# Pairing Charge and Shape on the Surface of FmdE

The site on FmdE, a protein of the molybdenum formylmethanofuran dehydrogenase operon of Intestinibacter, posed a mixed chemical problem. Nonpolar side chains lay among loops bearing charges and exposed backbone, so a partner had to cover oily surface without stranding polar groups.

Target sequence: MKFDKELWEKVTEFHGHKCPGIAMGFKMCEAVVLEMDVNTLEDEVICISENKTCPVDAVRFIFGCTEDNQKLEIRPSDNLAFSFFNKVNGEKLKVQLRELNKDKKMDKNECMNYILNANPFDLVVFSEPVFGF

Starting minibinder, 66 residues: SREELLEKVVDLMPDAYEDFKRRNGIDDASDDEKEEFAFQNYDEVSAMLYFLGERDLLAELLRRFR

Structure prediction before any mutation:
């Protein structure tokens, strides 16, 4: 799966609009696909999200993880984080969004553009999932 | 504080705030009206506060709109 303009447009169409939150989720999913051995179309992947807002729609679209198909569970915390488990190969990974430098003042459009143009590995921290699968 | 949170929300989304005032016939929004604006935009506001490192304001938002 390529994280290009075409995919971005599809993800935002699914979400219903363009915003910094869906951009964060998009980049977090890109980071996971680059770091983890996963085929988003063929593998059975489950996700535990610590966030319940806009970023989660990127997971729903890209990985097909939803509450209805029992592949997505929301366990809220103060963090923007997703924990993935690939049931096909046993790999698991937690991705969490970094904070930007406090010296920057950005509005909505500036935040979205910054996020979309950033290297995904500069936006995130990886760790082992704490939650049991 | 509440006032600091609401001023930050307005500054993050100035065009949306002006549109909110226009749609609701508001000239000079009260803190309660600004709070309603923040609630209507909770998803975007929370994500931006997190990303910008505004931890105290994010905690305030989460306490109010849980």
């Amino acid at each position: 799966m390529k994280f290009d303009k075409e995919l971005w447009e599809k993800v935002t169409e699914f979400h219903g609009h363009k915003c910094p939150g869906i951009a964060m989720g998009f980049k977090m999913c890109e980071a996971v696909v680059l770091e983890m051995d996963v085929n988003t179309l063929e593998d059975e992947v489950i996700c535990i999200s610590e966030n319940k807002t806009c970023p989660v729609d990127a997971v729903r679209f890209i990985f097909g993880c939803t509450e209805d198909n029992q592949k997505l569970e929301i366990r809220p915390s103060d963090n923007l984080a997703f924990s993935f488990f690939n049931k096909v190969n046993g790999e698991k990974l937690k991705v969490q969004l970094r904070e930007l430098n406090k010296d920057k003042k950005m509005d909505k459009n500036e935040c979205m553009n910054y996020i979309l143009n950033a290297n995904p590995f500069d936006l995130v921290v990886f760790s082992e999932p704490v939650f049991g699968f | 504080s509440r006032e600091e949170l609401l001023e930050k929300v307005v500054d993050l989304m100035p065009d949306a705030y002006e549109d909110f005032k226009r749609r609701n016939g508001i000239d000079d929004a009260s803190d309660d009206e600004k709070e309603e604006f923040a609630f209507q935009n909770y998803d975007e506001v929370s994500a931006m506060l997190y990303f910008l490192g505004e931890r105290d304001l994010l905690a305030e938002l989460l306490r109010r709109f849980r």

All complexes described here were computer models, and all outcomes were predicted rather than measured. Each candidate was made from the working design, the best so far, and compared with it.

## 1. Positions 12, 48 and 50

The first candidate had tryptophan in place of Leu12, lysine in place of Met48 and isoleucine in place of Tyr50. Leu12, in the binder's first helix, had shared a backbone hydrogen bond with target Lys108. In the third helix, Met48 had touched target Pro20, Lys108 and Cys111, and Tyr50 had met target Asn79, Leu80 and Leu97. Predicted affinity was lower. No reliable complex emerged, and the swaps' effects could not be separated.

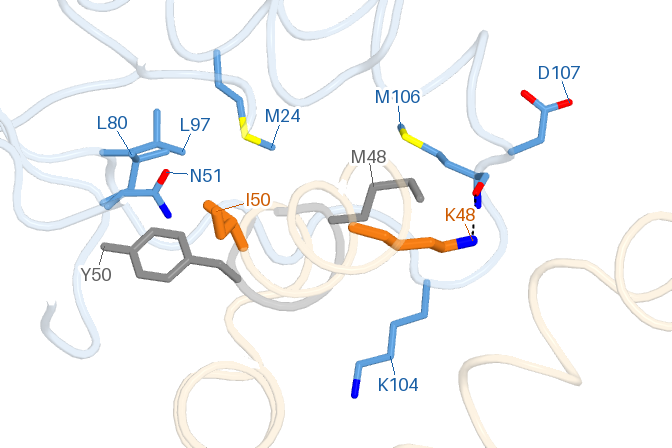
Isoleucine for Tyr50 and lysine for Met48 near target Met24, Leu80 and Leu97, with old side chains gray, new ones orange and target residues blue. These views use one predicted model apiece and draw its polar contacts as dashes; a bond that most other predictions lack is treated as absent in the text.

## 2. Positions 12, 52 and 62

Histidine in place of Leu12 came with proline in place of Leu52 and alanine in place of Leu62. Leu52 had rested on target Cys111, while Leu62 had grazed target Asp78. Predicted binding was reduced, and the binder's placement was uncertain. Proline may have disturbed the third helix.

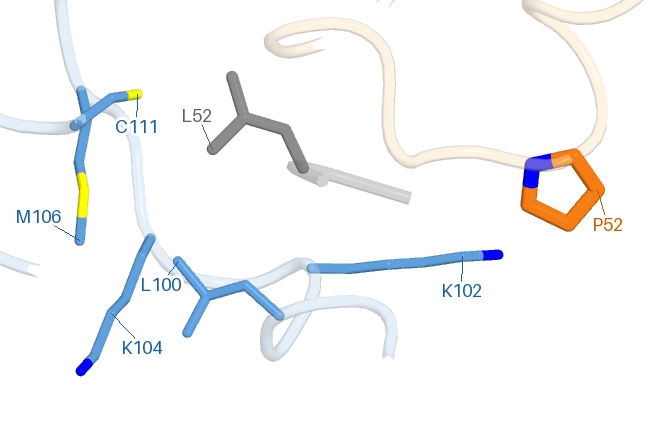
Proline for Leu52, overlaid on the earlier pose, near target Leu100, Met106 and Cys111.

## 3. Position 51

The only swap was valine in place of Phe51, whose ring had sat among target Met24, Leu97, Leu100, Tyr114 and Ile115. The candidate scored below the working design. No dependable pose resulted, but valine was probably too short to fill this hydrophobic pocket.

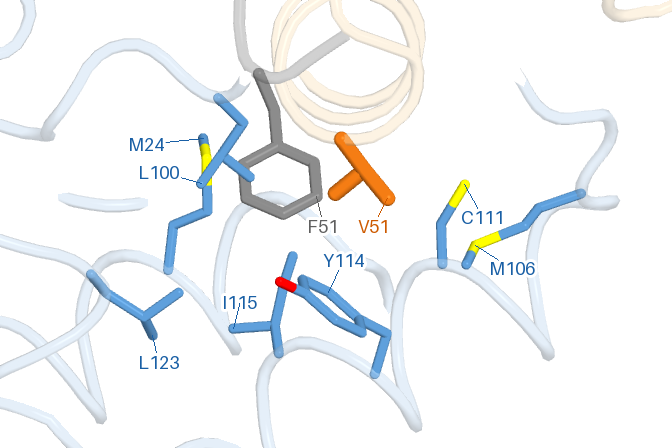
Valine for Phe51 near target Met24, Leu100, Tyr114 and Ile115.

## 4. Position 12

Tryptophan in place of Leu12, the backbone partner of target Lys108, now appeared alone. The modelled interaction got weaker, with no settled geometry. Since tryptophan could offer the same backbone bond, its bulk was the likelier difficulty.

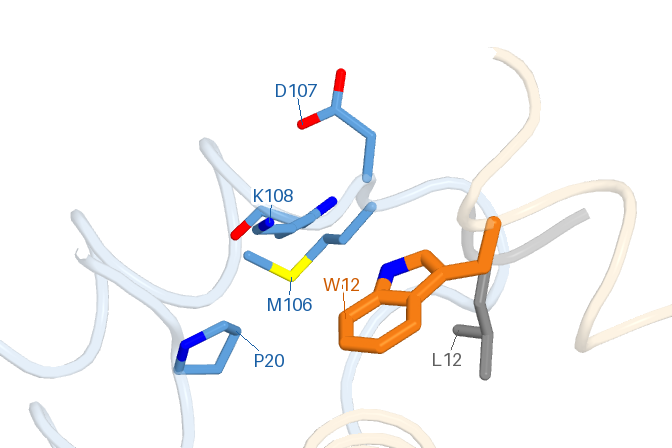
Tryptophan for Leu12 near target Pro20, Asp107 and Lys108.

## 5. Positions 12, 50 and 51

This candidate carried methionine in place of Leu12, valine in place of Tyr50 and leucine in place of Phe51. Both rings had leaned on target Leu97. It was expected to be a weaker binder and could not be placed reliably. Loss of aromatic surface was a plausible cause.

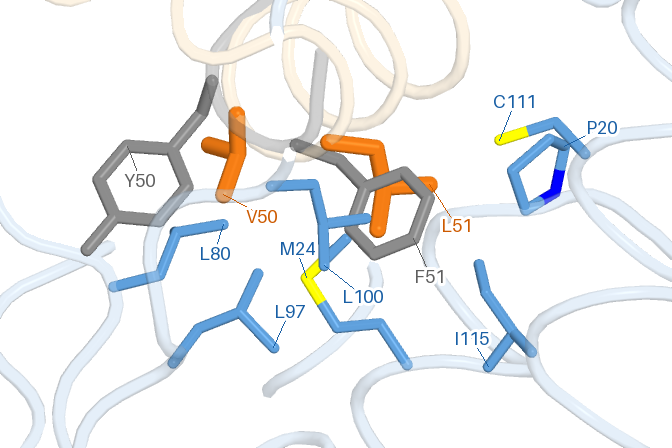
Leucine for Phe51 and valine for Tyr50 near target Met24, Leu80 and Leu97.

## 6. Positions 47, 51 and 55

Glycine stood in place of Ala47, leucine in place of Phe51 and tyrosine in place of Arg55. Ala47 and Phe51 had touched target Met24, and Arg55, in the fourth helix, had formed a salt bridge with target Glu99. Predicted affinity was lower. Without a trustworthy pose, a looser helix, poorer pocket filling and the missing charge all remained possible explanations.

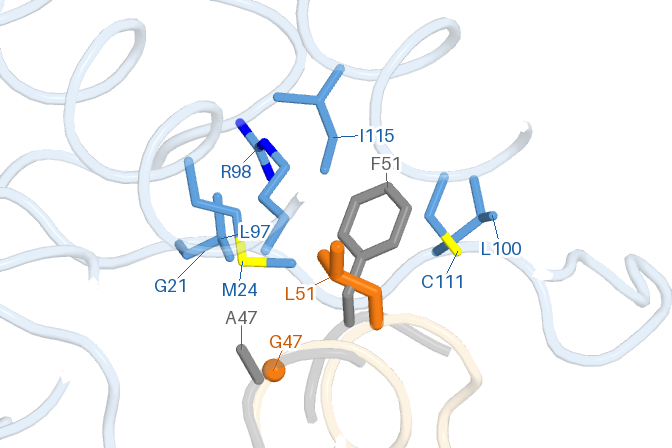
Leucine for Phe51 and glycine for Ala47, overlaid on the earlier pose, near target Gly21, Met24 and Leu100.

## 7. Position 16

Aspartate went in place of Ala16, a second-helix residue with no lasting target contact. Predicted binding was greatly improved, and this became the working design. Asp16 formed a salt bridge with target Lys108, already paired with binder Glu44, and binder Pro14 settled against target Asp107. A second carboxylate probably held the flexible lysine more securely.

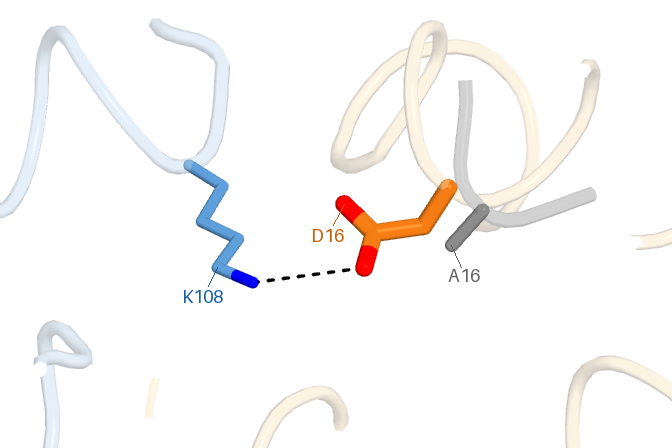
Aspartate for Ala16 beside target Lys108.

## 8. Position 11

Glutamate in place of Asp11 lengthened a side chain that had only brushed target Asp107. Predicted binding was essentially unchanged, and the swap was not kept. Glu11 remained just as peripheral, and a lost contact between binder Leu52 and target Met106 apparently mattered little.

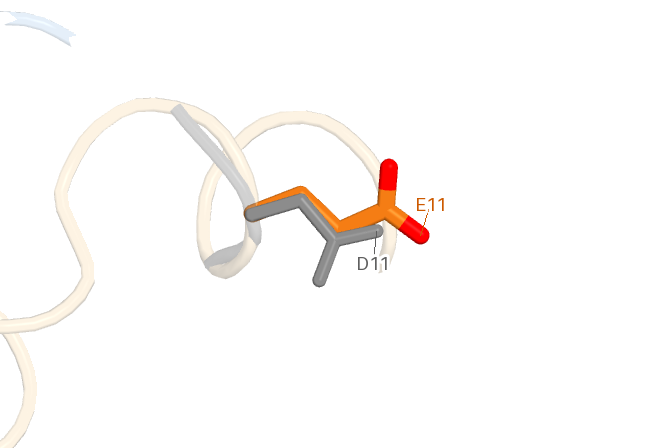
Glutamate for Asp11, with no target residue near enough to draw.

## 9. Position 44

Arginine in place of Glu44 reversed the charge of a residue that had touched target Cys19 and paired with target Lys108. Predicted affinity was far lower. The pose was unresolved, but a long cation would presumably have repelled the lysine that glutamate attracted.

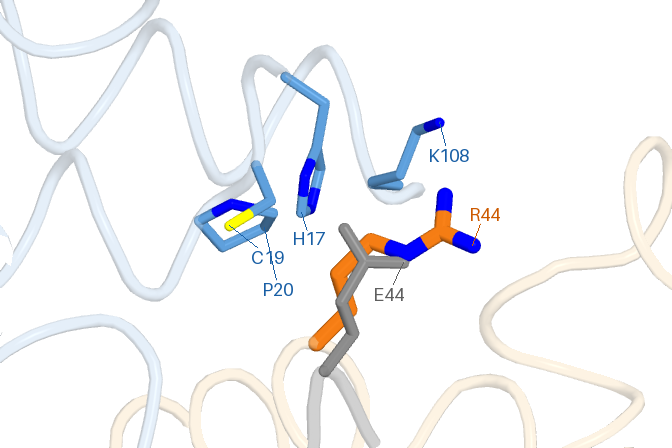
Arginine for Glu44 near target His17, Cys19 and Lys108.

## 10. Positions 11, 16 and 62

Glutamate in place of Asp11 returned, with alanine in place of Asp16 and glutamate in place of Leu62. Only Asp16 had held a firm contact, with target Lys108. The candidate scored far below the working design. That salt bridge vanished, and Glu62 lay near the like charge of target Asp78. Given candidates 7 and 8, the lost bridge was probably the main cost, which new hydrogen bonds elsewhere did not repay.

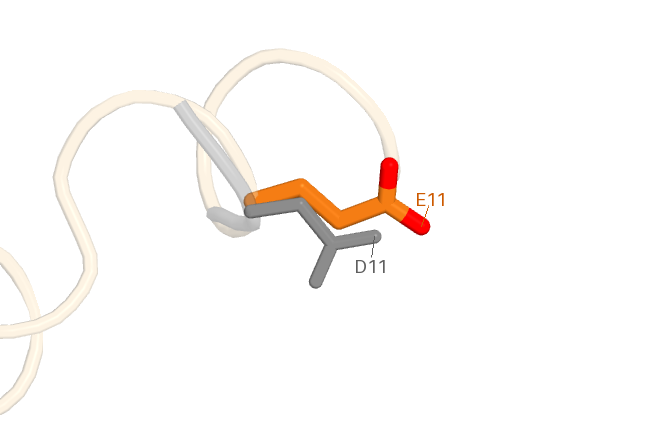
Glutamate for Asp11, with no target residue within drawing range.

## 11. Positions 16, 43 and 48

The swaps were glutamate in place of Asp16, glycine in place of Asp43 and phenylalanine in place of Met48. The old residues' target partners had included Lys108, Thr53 and Pro20, respectively. The modelled interaction got much weaker, leaving no credible pose. Altered reach, helix flexibility or crowding could each have contributed.

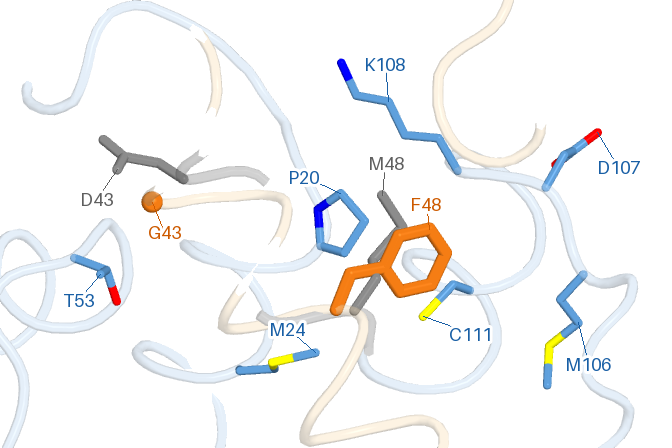
Phenylalanine for Met48 and glycine for Asp43 near target Pro20, Thr53 and Cys111.

## 12. Position 48

Aspartate in place of Met48 changed the side chain lying against target Pro20, Lys108 and Cys111. Predicted binding was sharply reduced, and the complex was poorly defined. Despite the nearby lysine, this spot seemed to need nonpolar packing that a short carboxylate could not supply.

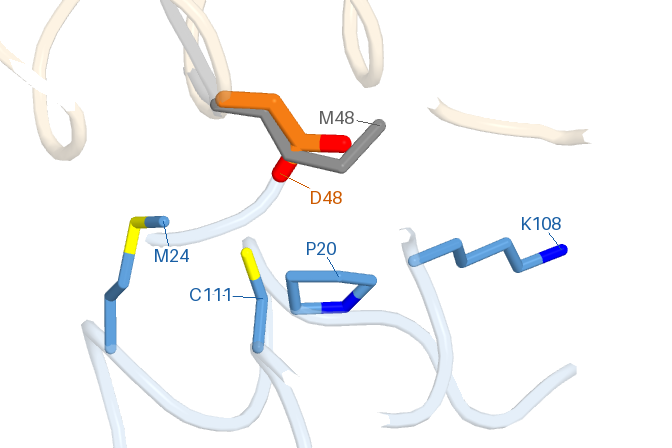
Aspartate for Met48, overlaid on the earlier pose, near target Pro20, Lys108 and Cys111.

## 13. Positions 12, 16 and 51

Aspartate in place of Leu12 and glutamate in place of Asp16 altered partners of target Lys108, while leucine in place of Phe51 altered the pocket residue. This candidate was expected to be a much weaker binder. No clear pose was available to show which swap mattered.

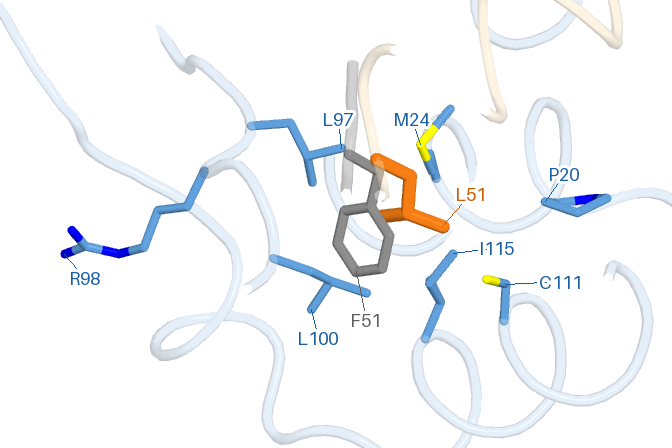
Leucine for Phe51 near target Met24, Leu97 and Ile115.

## 14. Positions 12, 13 and 47

Isoleucine in place of Leu12 joined phenylalanine in place of Met13 and aspartate in place of Ala47. Leu12 and the loop residue Met13 had contacted target Lys108, and Ala47 target Met24. Predicted affinity was higher, and all three swaps entered the working design.

Ile12 and Phe13 preserved the old contacts. Asp47 still touched target Met24, reached target Gly21 and Pro55, and hydrogen-bonded to target Thr53. Binder Glu44 gained a hydrogen bond to target His17, although binder Met48 and Leu52 lost some packing. Asp47 offered the most visible explanation, but was never tested alone.

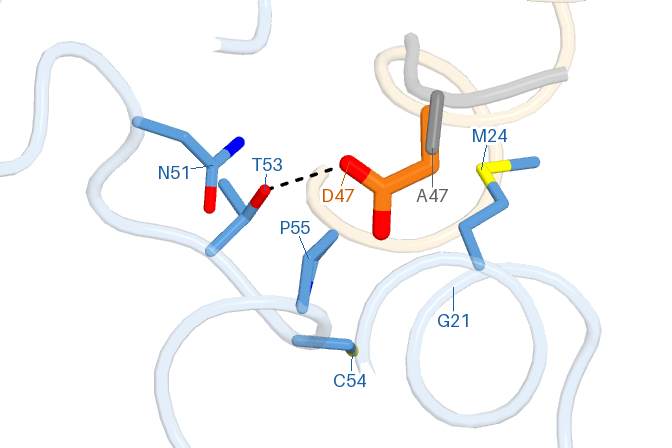
Aspartate for Ala47 near target Gly21, Met24, Thr53 and Pro55.

## 15. Positions 4, 11 and 62

Alanine in place of Glu4, glutamate in place of Asp11 and arginine in place of Leu62 changed residues with little or no target contact. Predicted binding was about the same, so the working design stood. Arg62 formed a salt bridge with target Asp78, but binder Arg55 lost its hydrogen bonds to target Asp78 and Asn79, and binder Phe51 lost touch with target Leu97. Gains and losses may have cancelled.

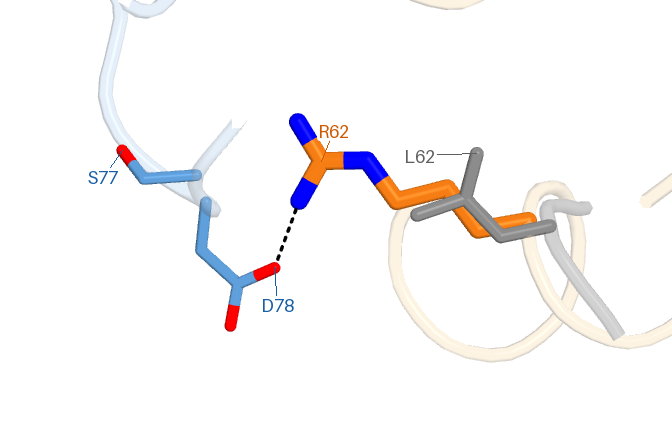
Arginine for Leu62 beside target Ser77 and Asp78.

## 16. Positions 44, 47 and 55

This candidate had aspartate in place of Glu44, serine in place of Asp47 and histidine in place of Arg55. On the target, Glu44 had engaged His17 and Lys108, Asp47 had bonded to Thr53, and Arg55 had linked Asp78, Asn79 and Glu99. It scored far below the working design. Of those polar links, only one to target Glu99 survived, as a hydrogen bond from His55. The shorter side chains probably could not span the gaps.

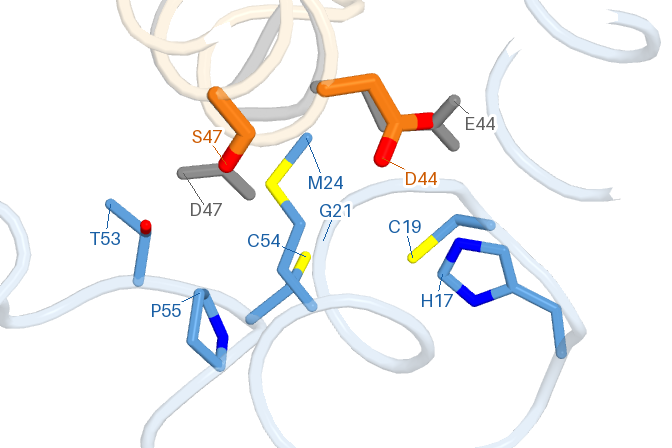
Serine for Asp47 and aspartate for Glu44 near target His17, Cys19, Met24 and Thr53.

## 17. Position 13

Tryptophan in place of Phe13 enlarged the ring resting on target Lys108. Predicted affinity was much lower. Trp13 still lay against the lysine, while target Asp107 exchanged its contact with binder Pro14 for one with Ile12. These small shifts did not explain so large a loss.

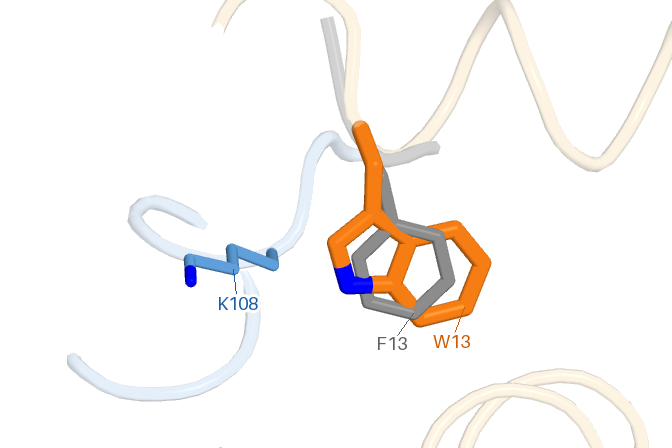
Tryptophan for Phe13 beside target Lys108.

## 18. Positions 44, 51 and 52

Asparagine in place of Glu44 accompanied leucine in place of Phe51 and glycine in place of Leu52. Glu44 had held target His17 and Lys108, Phe51 had filled the pocket, and Leu52 had skimmed its edge. The modelled interaction got far weaker. Asn44 kept neither polar bond, Leu51 packed only against target Met24 and Leu100, and binder Ile12 lost its backbone bond to target Lys108. Charge pairing and burial apparently suffered together.

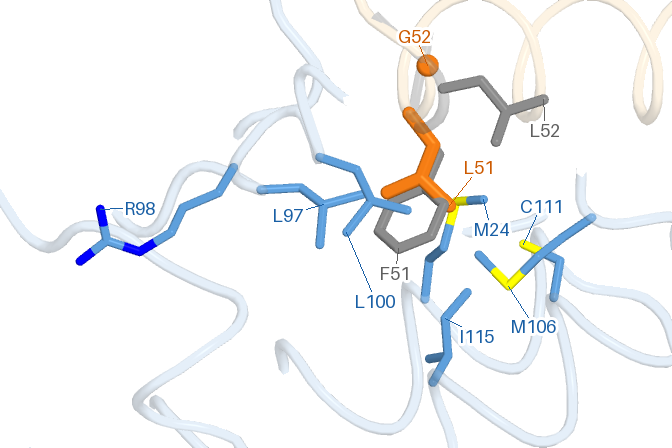
Leucine for Phe51 and glycine for Leu52 near target Met24, Leu100 and Met106.

## What the site asked of a binder

The best design was candidate 14, which carried Ile12, Phe13, Asp16 and Asp47. Its interface was confidently modelled, and its predicted affinity was far higher than that of the start.

Final sequence: SREELLEKVVDIFPDDYEDFKRRNGIDDASDDEKEEFAFQNYDEVSDMLYFLGERDLLAELLRRFR

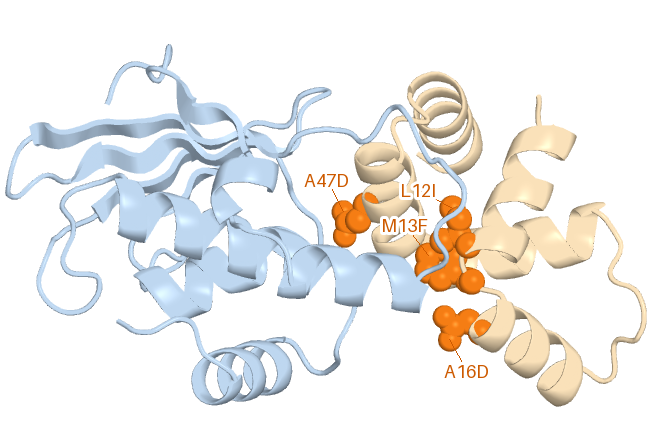
The final complex, with the target pale blue, the binder pale orange and side chains that differ from the start as orange spheres.

The predictions favored a binder that surrounded target Lys108 with aspartate at 16, glutamate at 44, a backbone hydrogen bond from leucine or isoleucine at 12, and phenylalanine or methionine at 13. Along the third helix they favored nonpolar methionine at 48 and phenylalanine in the pocket at 51, with Tyr50 bonding to the backbone of target Leu80 and Leu97. Binder Asp47 and Arg55 supplied polar links to target Thr53 and Glu99, although these positions, like 50, were only varied alongside others.

The predictions argued against tryptophan at 12 or 13, a positive charge at 44, a carboxylate at 48 and a smaller side chain at 51. Peripheral swaps at 4, 11 and 62 brought no predicted gain, even when they added a salt bridge.